The target is the flagellar secretion chaperone FliS from Burkholderiales.

Target sequence: MFAPFRSQASAYGRVQVETSVSTADPHALVLMLFDGALSAIATARGALQRQDIEAKGHSIGKAVRIVEEGLRGGLNPAGGELASNLNNLYVYINGRLTHANLRNDDAALQECHDLLSGLRDAWTRMQTPQQNAA

Starting nanobody, numbered sequentially along the chain: QVQLVESGGGVVQPGRSLRLSCAASGFIFSNLAMGWYRQAPGKQRELVARIVDVIDSTNYADSVKGRFTISRDNSKNTMYLQMNSLKPEDTAVYYCAALRVGLLGPAEIYWGQGTQVTVSS

This is the structural model for those sequences.
Amino acid sequence: MFAPFRSQASAYGRVQVETSVSTADPHALVLMLFDGALSAIATARGALQRQDIEAKGHSIGKAVRIVEEGLRGGLNPAGGELASNLNNLYVYINGRLTHANLRNDDAALQECHDLLSGLRDAWTRMQTPQQNAA
Amino acid sequence: QVQLVESGGGVVQPGRSLRLSCAASGFIFSNLAMGWYRQAPGKQRELVARIVDVIDSTNYADSVKGRFTISRDNSKNTMYLQMNSLKPEDTAVYYCAALRVGLLGPAEIYWGQGTQVTVSS
């Protein structure tokens, strides 16, 4: 069903990566980014608890990369004020992750985890009317 | 301007290997889901392999698992597909694709022009 050229034109407003192949869904890809960042933060907290500073730094660095390059870098500029507010929140989260790395501050890691978890939950509920991702 | 340029296609005998390259320009390469698709004559375009580098995720079509390997070199803004143990059914035009996932708006998909891979004795 995924026609080469006409499908691209018709799907510009909605990406139809999976119409003829079964493995990519833009909504699911964003959830993978949230889950990856949350996992990296959880790993950093575990490493911090056992005083493994090298593993903690590596895991925080991974979380920062996912938030910066995946989430903030993936914001659609056409999203207006909400896109601007999310951009600022991701900048804040990266600053808190960087602070946590410098100061070994588990409370800052908890804060970042809670913020990203809330954003992930909101994203999970964000679907077009009348259609689910499937 | 996002541009994707494939290279490395050709004609090879069954059992041989090829390495495809996809050079990307016009955006930060590492924040995209990227992949290889292929289209054989008279068939629909299908996903072969996908990589989401920032989370260390790769995915392969069942028909190529164990034979093909997708990878990225972010310093060169280049994605690769190593194709080993090639079979005649791998004959197709191979396309590089990049998906910029749009938060709060439409996602964008970018396609290369394609490179021909022909596996025949």

Every structure and binding outcome described here was computed, not measured.

## Trial 1: Val101→Glu

Val101→Glu in CDR3 left the binder's predicted hold on the target about as it was. Valine had rested against target Pro26, Leu29 and Val30, and glutamate lost Pro26 in a shifted pose. Its methylene groups may have stood in for valine against Leu29 and Val30. The starting sequence remained the working design.

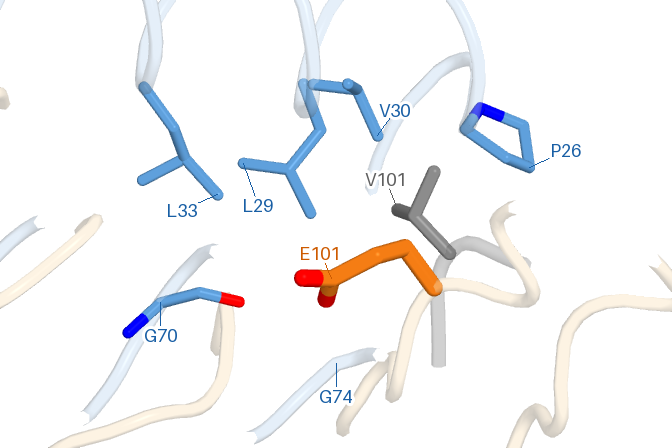
Val101→Glu, with the old side chain in gray, the new one in orange and target residues, including Pro26, Leu29 and Val30, in blue. The close-ups each come from a single predicted structure, whose polar contacts are dashed; the text goes by what most predictions agree on, which may be fewer bonds.

## Trial 2: Val54→Leu

The computed verdict on Val54→Leu in CDR2 was improved binding. Valine had met only target Arg65, whereas leucine also reached Ile66 and Glu69. Binder Arg50 gained contact with target Leu29, and binder Asp53 lost its salt bridge to target Arg65. The longer side chain's fuller coverage of the helix probably outweighed that loss. Leu54 entered the working design.

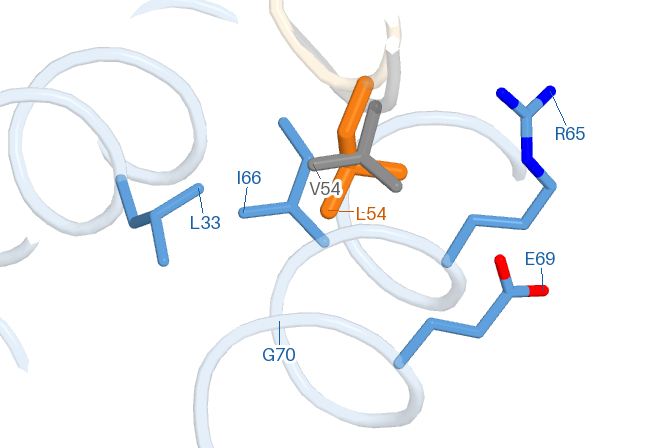
Val54→Leu beside target Arg65, Ile66 and Glu69.

## Trial 3: Asp56→Asn

Asp56→Asn in CDR2 was predicted to be affinity-reducing. Aspartate had formed a salt bridge with target Lys62, which asparagine only grazed. Since the two side chains are similar in size, the missing negative charge was the likely cause. Asp56 stayed.

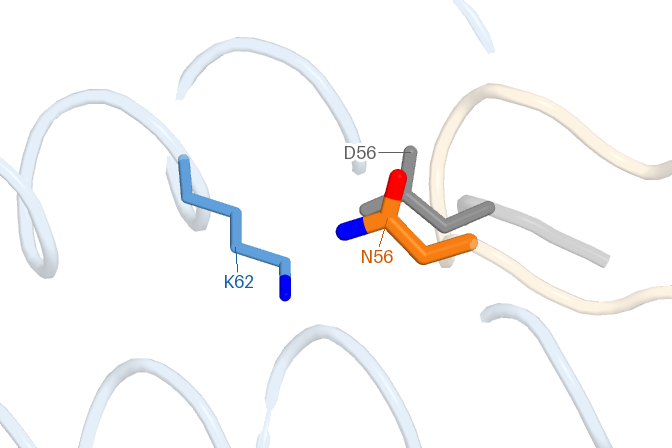
Asp56→Asn beside target Lys62.

## Trial 4: Positions 56, 99, 102 and 103

Asp56→Asn, combined with Leu99→Tyr, Gly102→Tyr and Leu103→Ile in CDR3, was predicted to make a poorer binder than the working design. The pose moved and the salt bridge to target Lys62 disappeared. Tyr99 kept target Leu29 but exchanged Pro26 for Ala24. Tyr102 lay against target Asn76 and Pro77, where glycine had only skimmed Val30, Gly74 and Trp123. Ile103 added target Leu71 and Gly74, with a backbone hydrogen bond to the latter.

Asp56→Asn had been unfavorable alone and probably contributed, but the effects of the other mutations could not be separated. The set was dropped.

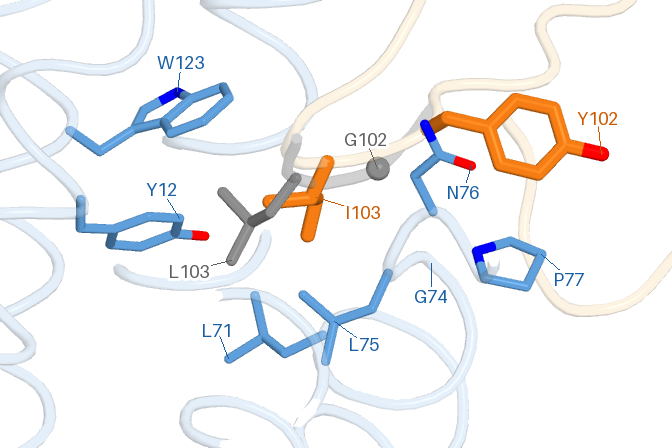
Leu103→Ile and Gly102→Tyr among target Leu71, Gly74, Asn76, Pro77 and Trp123.

## Trial 5: Leu54→Ile

Leu54→Ile loosened the modelled hold relative to the working design. Isoleucine kept target Arg65 and Ile66 but lost Glu69. The pose shifted, and binder Val52 replaced Arg50 against target Leu29. Like valine, isoleucine branches next to the backbone, which suggested that leucine's advantage lay in carrying its bulk farther out. Leu54 was retained.

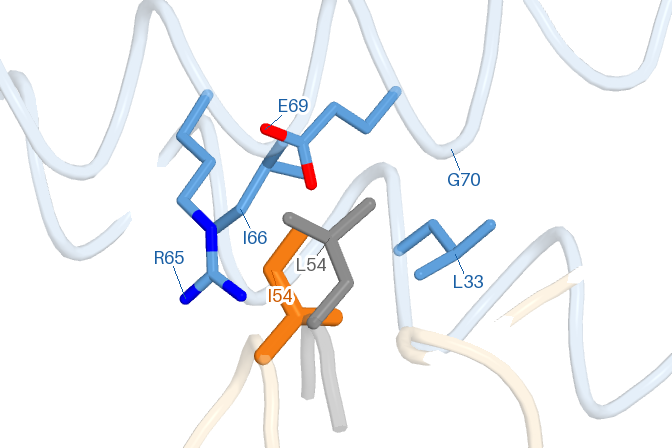
Leu54→Ile with target Arg65, Ile66 and Glu69.

## Trial 6: Leu103→Ile

For Leu103→Ile alone, the predicted verdict was improved binding. In the working design, leucine had touched target Val30, Leu75 and Trp123 and made a backbone hydrogen bond with Asn76. Isoleucine preserved these and added packing against target Leu71 and Gly74 and a backbone bond with Gly74, although binder Leu104 lost target Leu86.

Leucine had made those added contacts in the starting complex, so isoleucine perhaps favored a seating already available to the loop. Ile103 was carried forward.

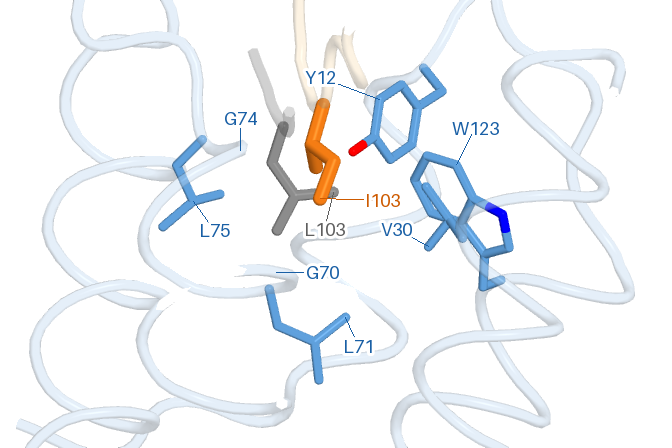
Leu103→Ile among target Val30, Leu71, Gly74, Leu75 and Trp123.

## Trial 7: Pro106→Thr

The prediction marked Pro106→Thr in CDR3 as affinity-reducing. Neither residue did more than brush target Asn76, but the pose changed: binder Leu99 left target Pro26, and binder Ile103 lost its backbone bond with target Asn76. Proline restricts the backbone and may have held the loop in a shape that supported those contacts. Pro106 stayed.

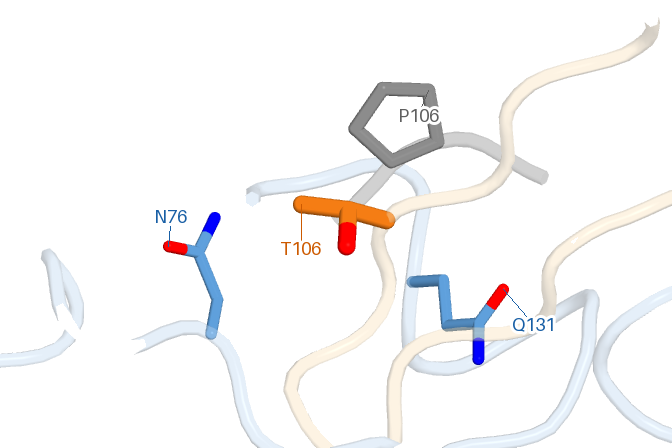
Pro106→Thr with target Asn76 and Gln131.

## Trial 8: Positions 30, 32, 55 and 105

Ser30→Asn and Leu32→Gly in CDR1, Ile55→Val in CDR2 and Gly105→Lys in CDR3 were together predicted to give a better binder than the working design. Asn30 gave up serine's hydrogen bond to target Glu69. Gly32 lightly touched target Leu29, whereas leucine had lacked a steady partner. Val55 kept isoleucine's contacts with target Met32, Leu33 and Ile66, and Lys105 leaned on target Asn76, which glycine had hardly reached.

Elsewhere, binder Val52 gained target Met32, binder Val101 gained target Gly74, and binder Leu104 formed a backbone hydrogen bond to target Asn76. The loops may have settled more closely, but this trial could credit no single mutation. All four entered the working design.

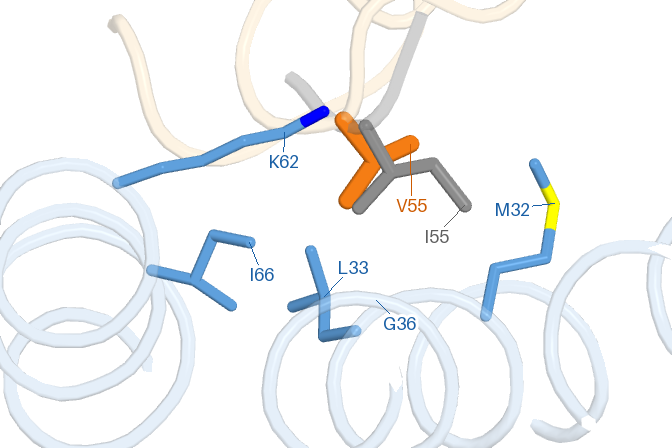
Ile55→Val beside target Met32, Leu33 and Ile66.

## Trial 9: Val55→Ile

Restoring isoleucine through Val55→Ile left the predicted hold essentially unchanged. Both residues sat against target Met32, Leu33 and Ile66, so this hydrophobic patch apparently accommodated the extra methyl group without benefiting from it. The working design kept Val55.

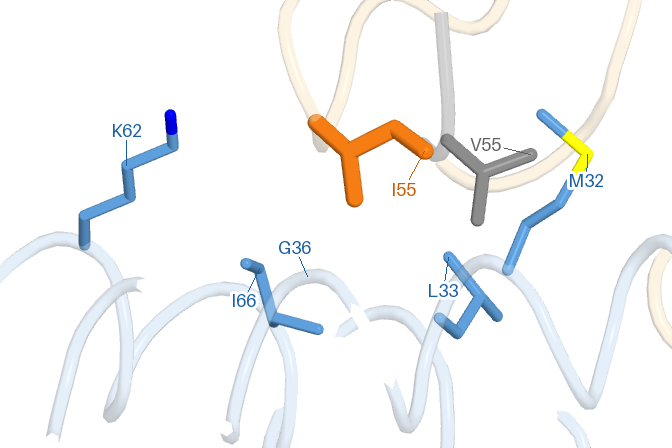
Val55→Ile beside target Met32, Leu33 and Ile66.

## Trial 10: Leu99→Ile

The modelled verdict on Leu99→Ile was roughly unchanged binding. Isoleucine retained target Leu29 but lost Pro26. Binder Arg50 replaced Val52 against target Leu29, and binder Val101 traded target Gly74 for Val30. These exchanges plausibly cancelled out, and Leu99 stayed.

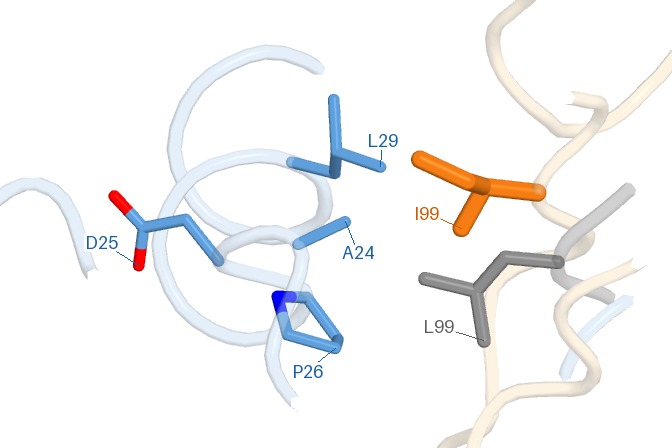
Leu99→Ile near target Ala24, Pro26 and Leu29.

## Trial 11: Positions 31, 55, 99 and 102

Asn31→Ile in CDR1, together with Val55→Ile, Leu99→Ile and Gly102→Pro, was predicted to be strongly affinity-reducing. The binder could not be placed reliably, so its new contacts were unknown.

The mutations at 55 and 99 had each been neutral alone, which cast suspicion on the other two or on the combination. Isoleucine could not replace a side-chain hydrogen bond from binder Asn31 to the backbone of target Gly73. Proline might also have distorted CDR3 where glycine had passed close to target Val30, Gly74 and Trp123. Neither explanation was tested separately, and the working design was unchanged.

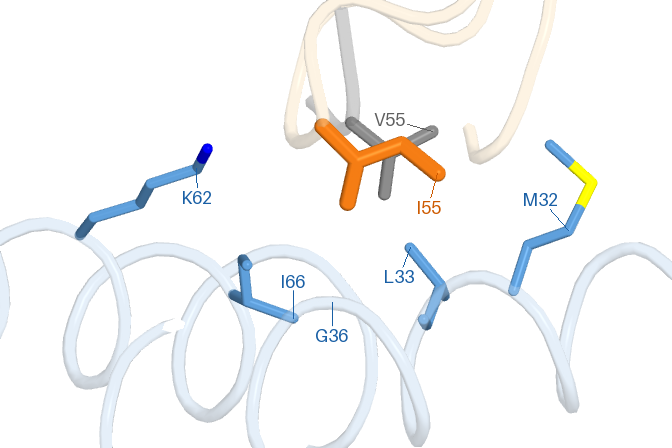
Val55→Ile, one of this trial's mutations, with target Met32, Leu33 and Ile66.

## Trial 12: Val55→Trp

Against the working design, Val55→Trp was predicted to make a far poorer binder. Valine had fitted against target Met32, Leu33 and Ile66, but no dependable arrangement emerged with tryptophan. A site that accepted valine and isoleucine probably had no room for an indole ring, though no specific clash could be established. Val55 was retained.

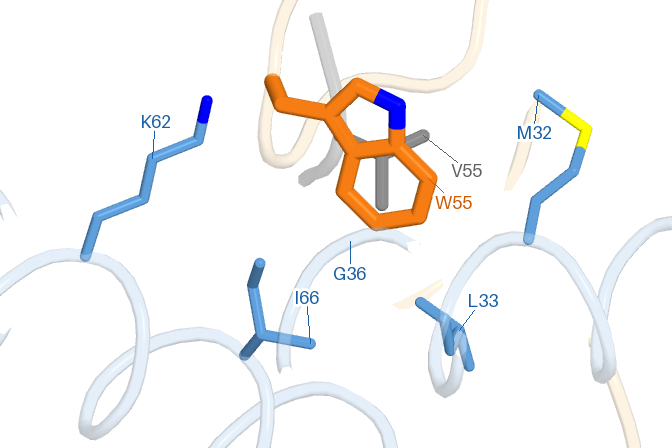
Val55→Trp with target Met32, Leu33, Gly36 and Ile66.

## Trial 13: Val101→Trp

Val101→Trp left the computed hold about level with the working design's. Valine had touched target Leu29, Leu33 and Gly74. Tryptophan lost Gly74 but added target Val30 and Gly70, with a hydrogen bond to the Gly70 backbone. Binder Arg50 again replaced Val52 against target Leu29. The position evidently had room, but the contacts did not explain why the additions brought no gain. Val101 stayed.

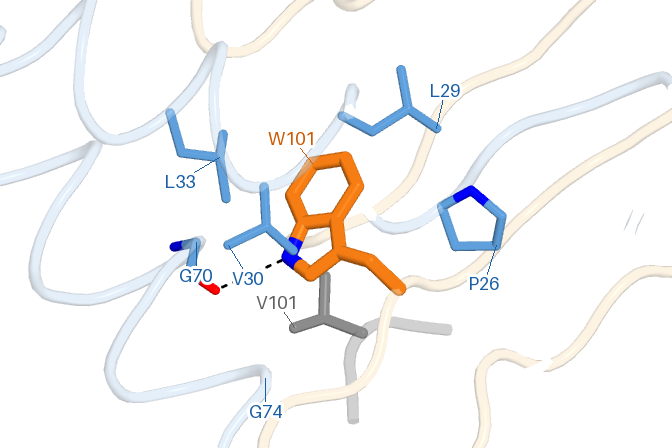
Val101→Trp among target Leu29, Val30, Leu33, Gly70 and Gly74.

## Trial 14: Asn59→Gln

The verdict predicted for Asn59→Gln in CDR2 was essentially unchanged binding. Asparagine had made no consistent contact, while the longer glutamine reached target Met32, and binder Leu99 picked up target Ala24. These contacts may have been too peripheral to matter. The working design kept Asn59.

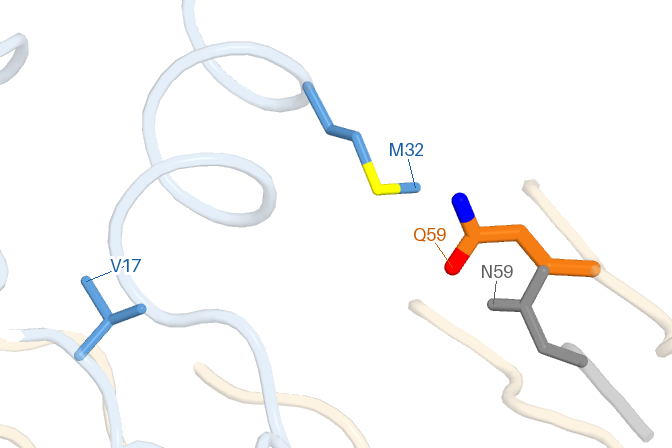
Asn59→Gln near target Val17 and Met32.

## Trial 15: Asn30→Ser

Asn30→Ser, a return to the starting residue, was computed to be affinity-enhancing. Asparagine had scarcely met target Glu69, whereas serine lay against it and formed a hydrogen bond. The pose shifted, and binder Leu99 gained target Ala24. The short hydroxyl side chain probably suited the position of the carboxylate better than the amide did. Ser30 was adopted.

With serine favored here and valine and isoleucine equivalent at 55, the gain in trial 8 most likely came from Leu32→Gly, Gly105→Lys or both.

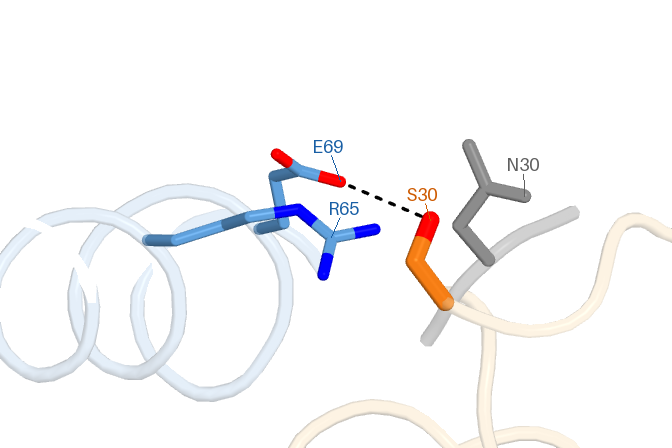
Asn30→Ser beside target Arg65 and Glu69.

## The final design

The best design overall carried Leu32→Gly, Val54→Leu, Ile55→Val, Leu103→Ile and Gly105→Lys. It was predicted to bind far better than the start, and its interface was modelled with confidence.

Final sequence: QVQLVESGGGVVQPGRSLRLSCAASGFIFSNGAMGWYRQAPGKQRELVARIVDLVDSTNYADSVKGRFTISRDNSKNTMYLQMNSLKPEDTAVYYCAALRVGILKPAEIYWGQGTQVTVSS

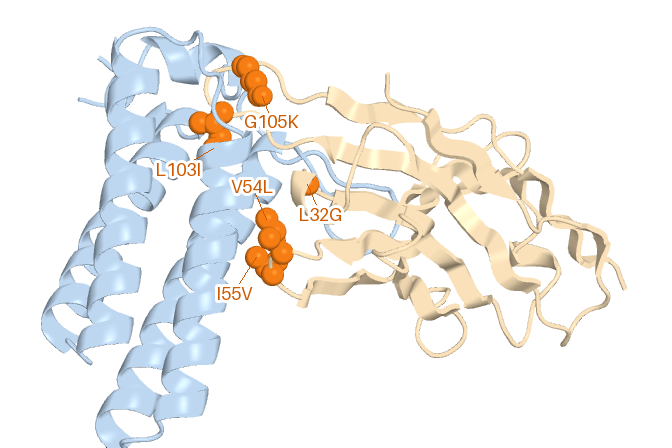
The final complex, with the target in pale blue, the binder in pale orange and side chains that differ from the start as orange spheres.

## What FliS wants from a binder

In CDR2, the predictions favored closely fitted aliphatic side chains against the target's helices. Leucine at 54 spanned target Leu33, Arg65, Ile66 and Glu69, and either valine or isoleucine at 55 suited target Met32, Leu33 and Ile66. The preferred polar partners were a negatively charged Asp56 for target Lys62 and, in CDR1, a small hydrogen-bonding Ser30 for target Glu69.

In CDR3, they favored isoleucine at 103, set among target Val30, Leu71 and Leu75 with its backbone bonded to target Gly74 and Asn76, and proline at 106, probably for loop shape. Binder Leu104 extended the hydrophobic contact to target Leu82 and Ala83 but was never varied. Binder Gly32 and Lys105 were supported only as part of a group. Binder positions 59, 99 and 101 tolerated the single mutations tried, and extra contacts there brought no predicted benefit.

The predictions argued against valine or isoleucine at binder position 54, tryptophan at 55, removing the charge at 56, asparagine at 30 and threonine at 106. Less certainly, they also argued against Asn31→Ile and Gly102→Pro.